Side-chain changes in a minibinder against a GntR-family regulator

The target was a GntR-family transcriptional regulator from Pseudomonadaceae, possibly just one domain of it: MSSMREILELRLGLESQAVALAARRRTEEQLAAMRQALDDYQDALAGARSCVEADRRFHLLIAEATGNPYFGEIMRHPGDAPIPRNRIDSGERNGKELARHGYLANLEHEAILKAIRHQDPDAARAAMWSHLSNSRERFAPDE

The starting design was a minibinder of 69 residues: GAEARARIRRLRAEIRFNESLIRKVRRWLRANAGQPDSPDSIVARLAVLYAQALVRLLRRQVAELEAAQ

This is the structural model for those sequences.
């Protein structure tokens, strides 16, 4: 519990800082790829299929757009750790919650992409911070 | 069982990957010590902290699986 909370807090800081770099450094080709990842996410969500791969690809594309090869390496690593997104569908009570979380995450992803498209580092940082903070609350609420 | 040993092998590979990454990033940080507040340095330091926390979690999972055998 506390170690997962630590990981999410560190990821919040890491990805928020990284997305600001991506907003400044992304190419039009990278932006188009990010758009495609979110379209795939929405298609999977609409089809009641897993969004995990499209979600991973969206975040990986952001990491690559930072121009920081080590952050890309971290995000490309296929993890077996209990990361919230990989574990969100583990219970029966989570079925309707999973769909709702998917729709909420989709709105958050769109805000991030909008900030990246506009090359606005401050907006991108705020959108990613909000997204990851919400994800932390959805997976491991502080009770 | 065979499934538990396979999972342990994957977790240990993950640990090795992250430990190697930590060494690479620390080498970069030393080479770039002159700009400690640059955006790249800030991201690099956060990446090390994240990878270290992940290694701690992964080692606990390996220990739990080994104890269950």

In the starting model, the binder laid two helices across a site made of target helices and loops. Along the binder's first helix, L21, K24, V25 and W28 gathered around target Y70, with K24 also forming a salt bridge to target E73. Binder F17 rested on target E73 and H77, while binder R7 and R10 paired with target D80. Along the second helix, binder L46, L49 and Y50 covered a largely hydrophobic surface that included target I7, L10 and L14. Near one end of that helix, binder D40 paired with target R25. Toward the other, binder L57 touched target I7 and P82, and binder R60 hydrogen-bonded to target S3.

All structures and binding effects described here were computed, and none was measured. Each design was made from, and compared with, the best one up to that point, called the reference.

Design 1. A53Y, in the binder's second helix, lowered computed binding. The alanine had only grazed target I7 and L10, and with tyrosine in its place the binder could not be positioned reliably. A light contact can look like room to grow, but this space was probably too tight for an aromatic ring.

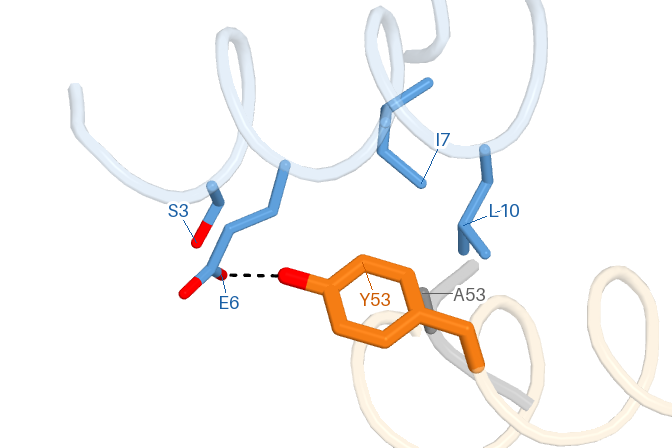
Binder change A53Y, with the old side chain in gray, the new one in orange, and target S3, E6, I7 and L10 in blue. Dashes in these pictures mark polar contacts in a single prediction; the text counts only contacts that most of the models share.

Design 2. The calculation disfavored D40T. Near the start of the binder's second helix, the aspartate had formed a salt bridge with target R25. Threonine is polar but neutral, so losing the charge pair is a likely cause, although the new complex was too uncertain to read contacts from.

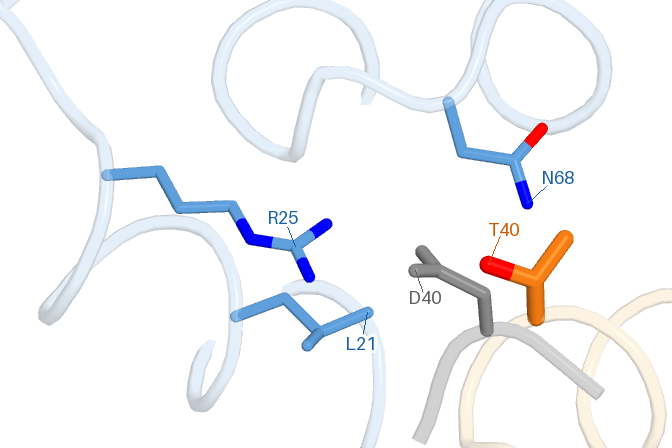
Binder change D40T beside target L21, R25 and N68.

Design 3. D40L was predicted to impair binding. Leucine has roughly the shape of aspartate but offers target R25 neither a charge nor a hydrogen bond, and no dependable arrangement of the complex emerged. With a polar and a nonpolar replacement both falling short, the negative charge seemed to be what mattered.

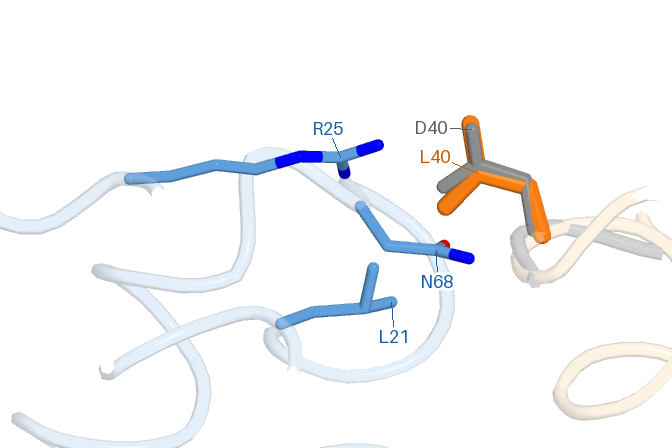
Binder change D40L, laid onto the earlier design's pose, with target L21, R25 and N68.

Design 4. With L57W, computed binding went up sharply. The leucine, late in the binder's second helix, had touched target I7 and P82, whereas the tryptophan lay against target M4 and I7. Its broad ring system plausibly covered this hydrophobic patch more fully than leucine could. This design became the reference.

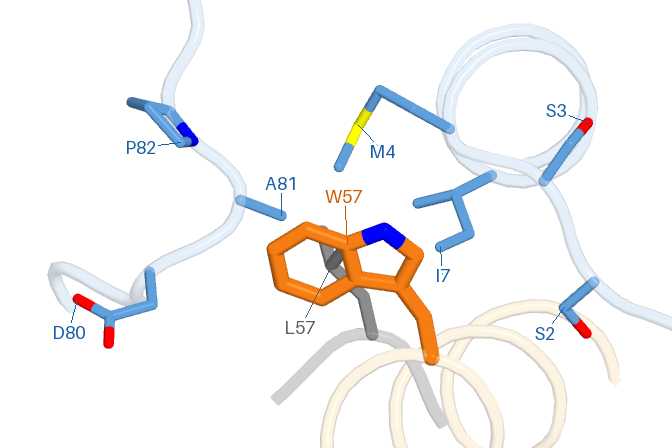
Binder change L57W among target residues including M4, I7, A81 and P82.

Design 5. L46M was disfavored by the calculation. Methionine kept the leucine's contacts with target L14 and Q17 and added target G13. Farther along the second helix, however, binder A53, R56 and R60 lost their hydrogen bonds to target S2, with R60 moving to target S3. Those losses, or the cost of ordering a more flexible side chain, may have outweighed the added contact.

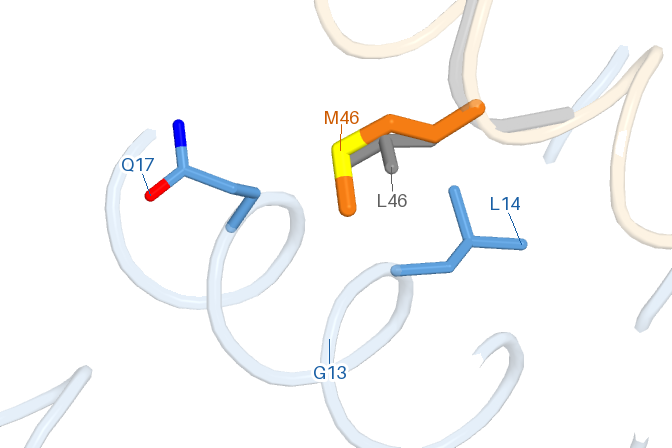
Binder change L46M next to target G13, L14 and Q17.

Design 6. Computed binding fell steeply with A53I. In the reference, the backbone of binder A53 hydrogen-bonded to target S2, but the isoleucine design had no trustworthy placement. Together with the tyrosine result, this suggested that the helix needs a small side chain here to sit close to the target.

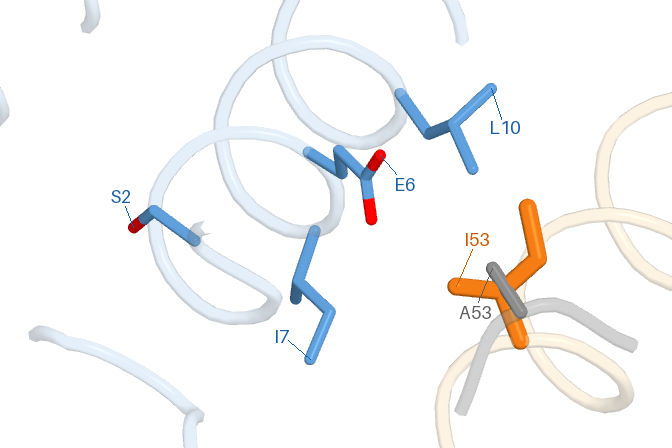
Binder change A53I with target S2, E6, I7 and L10.

Design 7. R60N was predicted to impair binding severely. From late in the binder's second helix, the arginine had reached the backbone of target S2 with a hydrogen bond. Asparagine can also donate hydrogen bonds, but it made no lasting contact with the target, probably because it was too short.

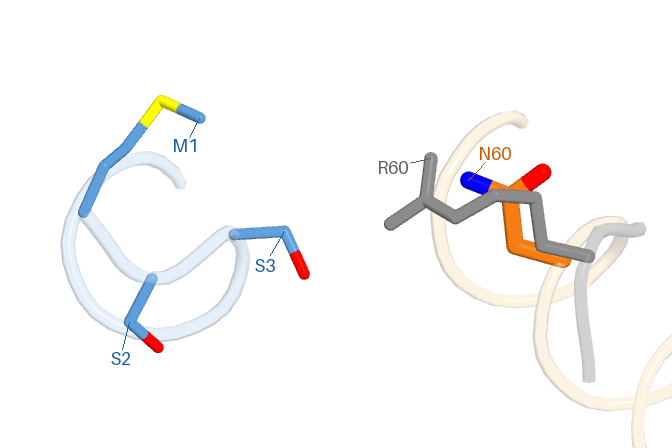
Binder change R60N near target M1, S2 and S3.

Design 8. R60K sent computed binding down. Lysine preserved the positive charge and much of the length, yet it lost the bond to the backbone of target S2 and found no stable partner. Charge alone was apparently insufficient, and arginine's flat guanidinium group may be better shaped to meet that backbone.

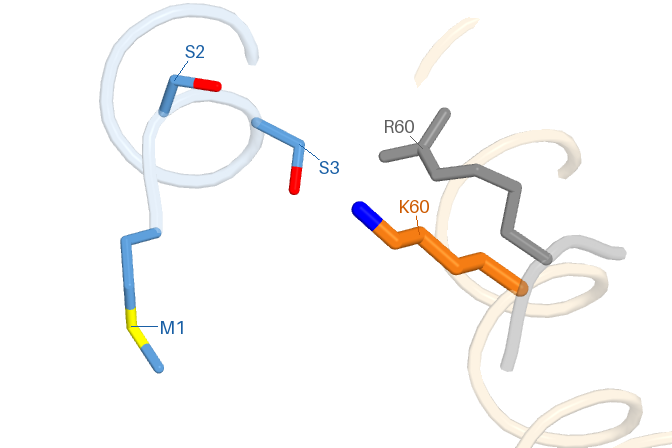
Binder change R60K near target M1, S2 and S3.

Design 9. The calculation strongly disfavored W57V. It removed the binder ring that had rested on target M4 and I7, and left the binding geometry unresolved. Valine is small and a poorer helix former than leucine. Since tryptophan outranked both, a large hydrophobic surface seemed important at this position.

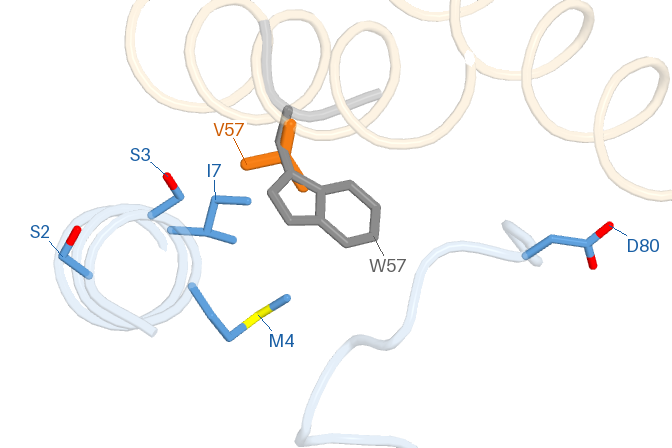
Binder change W57V with target S2, S3, M4, I7 and D80.

Design 10. K24Q, in the binder's first helix, caused a large drop in computed binding. The lysine had leaned on target Y70 while its charged tip paired with target E73. Neutral glutamine cannot form that salt bridge, which may explain the drop, though the model gave no firm picture of the new interface.

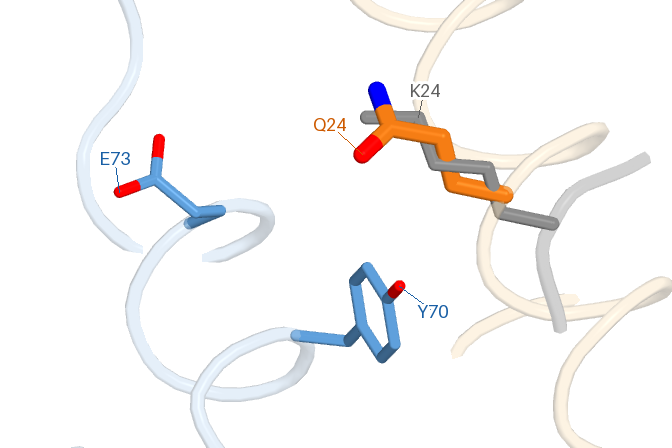
Binder change K24Q beside target Y70 and E73.

Design 11. F17P was predicted to weaken binding. Phenylalanine had covered target E73 and H77, while proline touched only H77, and binder Y50 also lost a hydrogen bond to target R11. Besides offering less surface, proline lacks the backbone NH that a helix relies on, so it may have strained the middle of the first helix.

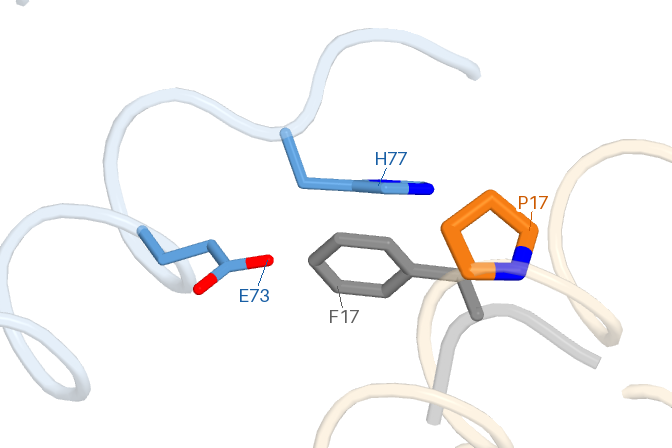
Binder change F17P against target E73 and H77.

Design 12. With R60T, computed binding went far down. Threonine touched target M1 but gave up the hydrogen bond to the backbone of target S2, and the bond from binder Y50 to target R11 disappeared too. Asparagine, lysine and threonine had all failed to hold S2, which pointed to a need for both arginine's reach and its hydrogen-bonding tip.

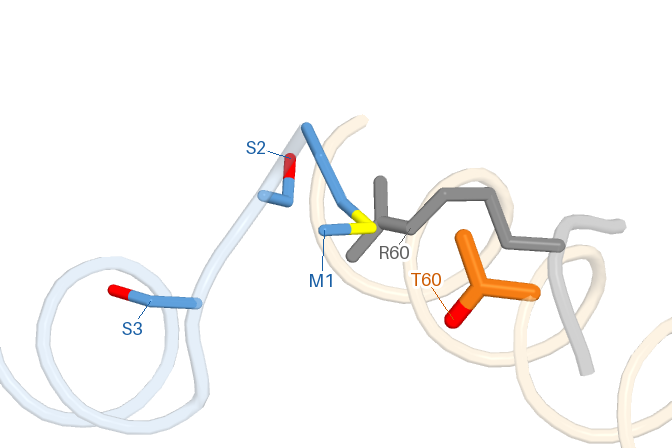
Binder change R60T near target M1, S2 and S3.

Design 13. K24R was strongly favored by the calculation. Arginine retained the salt bridge to target E73, although the contact with target Y70 was lost, as was the backbone hydrogen bond from binder A53 to target S2. These contacts do not explain the gain, though a guanidinium group may pair with this glutamate in a better geometry. The design, carrying L57W+K24R, became the reference.

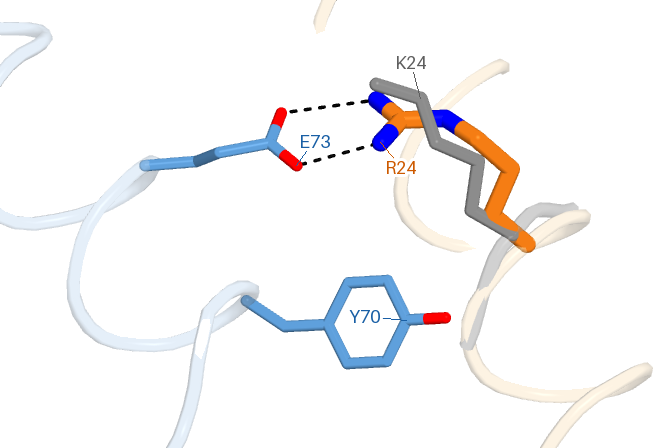
Binder change K24R beside target Y70 and E73.

Design 14. F17Y greatly reduced computed binding. The tyrosine on the binder's first helix still lay against target E73 and H77, and even added a hydrogen bond to the backbone of E73. The contacts leave this result unexplained. One possibility is that removing water from the hydroxyl cost more than the new bond returned.

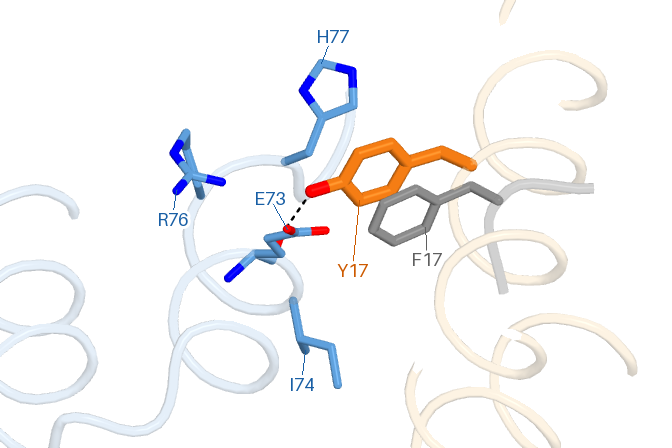
Binder change F17Y with target E73, I74, R76 and H77.

Design 15. A large loss of binding was predicted for R24D. The change replaced the binder's positive partner for target E73 with a short, negative side chain, and the complex could no longer be modelled with confidence. Repulsion is a reasonable inference, and it fits the pattern here: lysine and arginine could pair with E73, while glutamine and aspartate both fared much worse than their references.

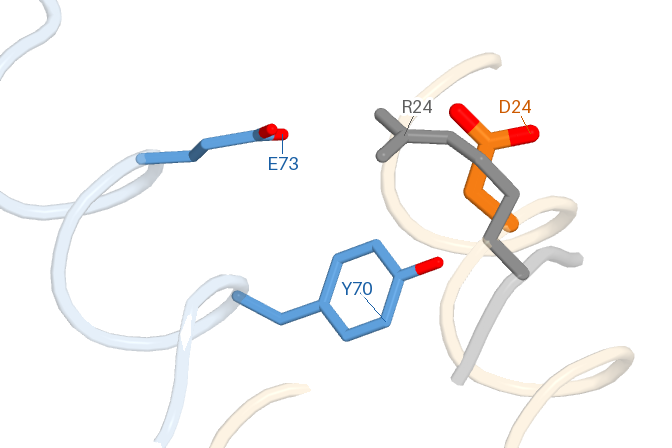
Binder change R24D beside target Y70 and E73.

Design 16. R7F was heavily disfavored by the calculation. Early in the binder's first helix, a salt bridge to target D80 gave way to a ring contact with target P82. Binder L11 gained a contact with target A81, but binder E14 lost its hold on target G79 and the D80 backbone, and binder R56 lost its salt bridge to target E6. The new nonpolar contacts apparently could not make up for the polar ones.

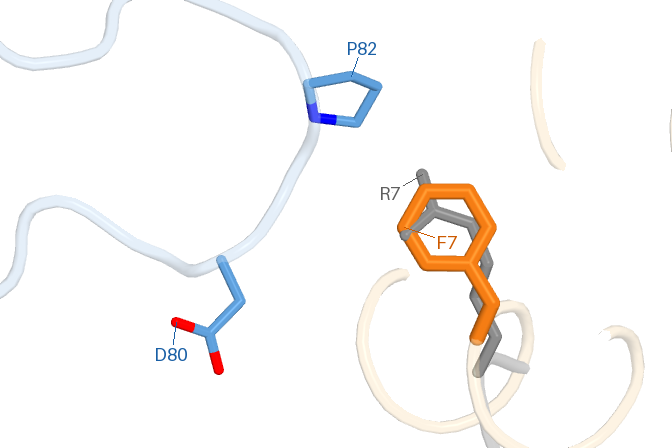
Binder change R7F near target D80 and P82.

Design 17. Computed binding dropped sharply with L49F. In the middle of the binder's second helix, leucine had sat against target L10, which the larger phenylalanine only brushed. Binder W57 also lost contact with target A81. Binder A53 regained its backbone bond to target S2, and a like-charge approach between binder E14 and target D80 was relieved, but poorer hydrophobic fit seems to have counted for more.

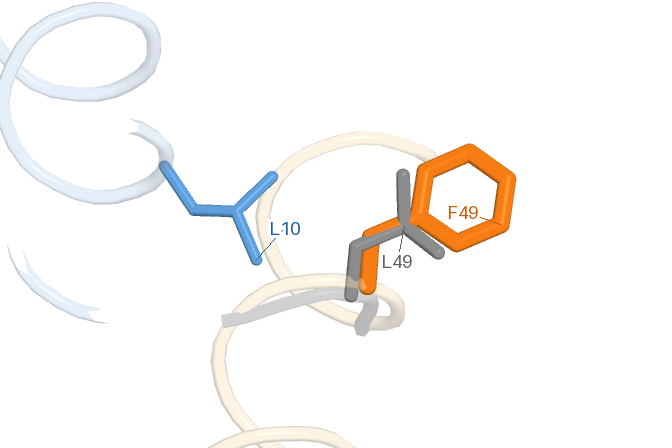
Binder change L49F next to target L10.

Design 18. A44N was predicted to improve binding. The alanine, in the binder's second helix, had made no consistent contact with the target. Asparagine hydrogen-bonded to target N68, and binder D40, one turn away, gained a bond to the same residue. This small polar network probably accounts for the gain, and the change was kept.

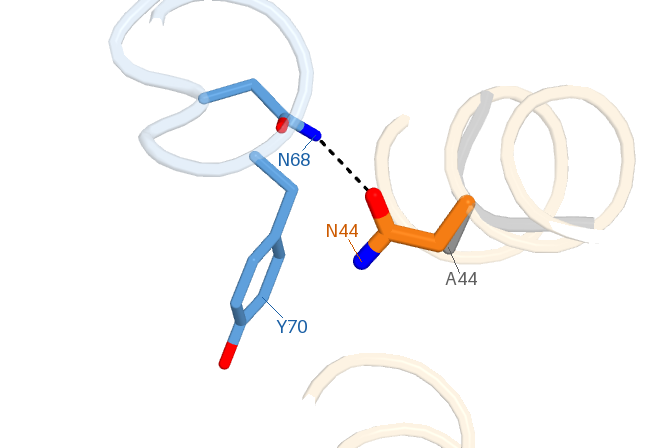
Binder change A44N beside target N68 and Y70.

The best design overall carried K24R+A44N+L57W. Its computed binding ranked far above that of the start, and its interface was predicted with confidence.

Its sequence was: GAEARARIRRLRAEIRFNESLIRRVRRWLRANAGQPDSPDSIVNRLAVLYAQALVRWLRRQVAELEAAQ

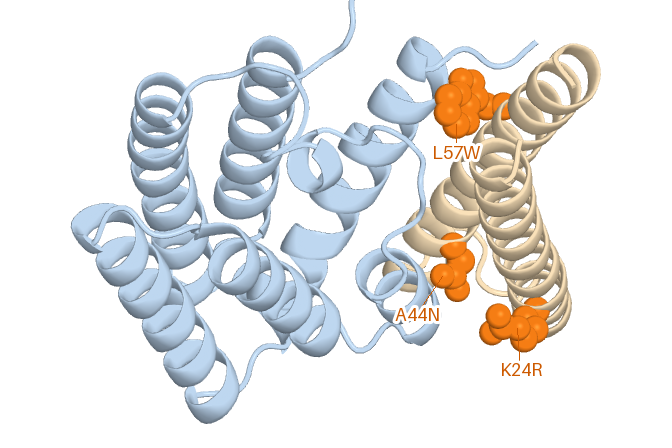
The whole final complex, with the target in pale blue, the binder in pale orange, and the side chains that differ from the start as orange spheres.

For this target, the predictions favored a closely fitted hydrophobic center. Binder position 57 did best with tryptophan, which in the final model spanned target M4, I7, A81 and P82. Leucines at binder positions 46 and 49 suited target L14 and L10, phenylalanine at 17 suited target E73 and H77, and position 53 did best as a small alanine. Binder Y50 lay across the middle of the site, and binder L21, V25 and W28 surrounded target Y70, although these positions were never varied.

Around that center, the predictions favored specific polar partners: arginine at binder position 24 for target E73, aspartate at 40 for target R25, asparagine at 44 for target N68, and arginine at 60 for the backbone of target S2. Arginine was also preferred to phenylalanine at binder position 7, even though it was binder R10 that held the salt bridge to target D80 in the final model.

The calculations argued against removing or reversing those charges, crowding position 53, shrinking position 57, or placing proline at 17. They also showed that similar side chains were not interchangeable here. Lysine ranked below arginine, methionine below leucine, and tyrosine below phenylalanine, even where the model showed an added contact.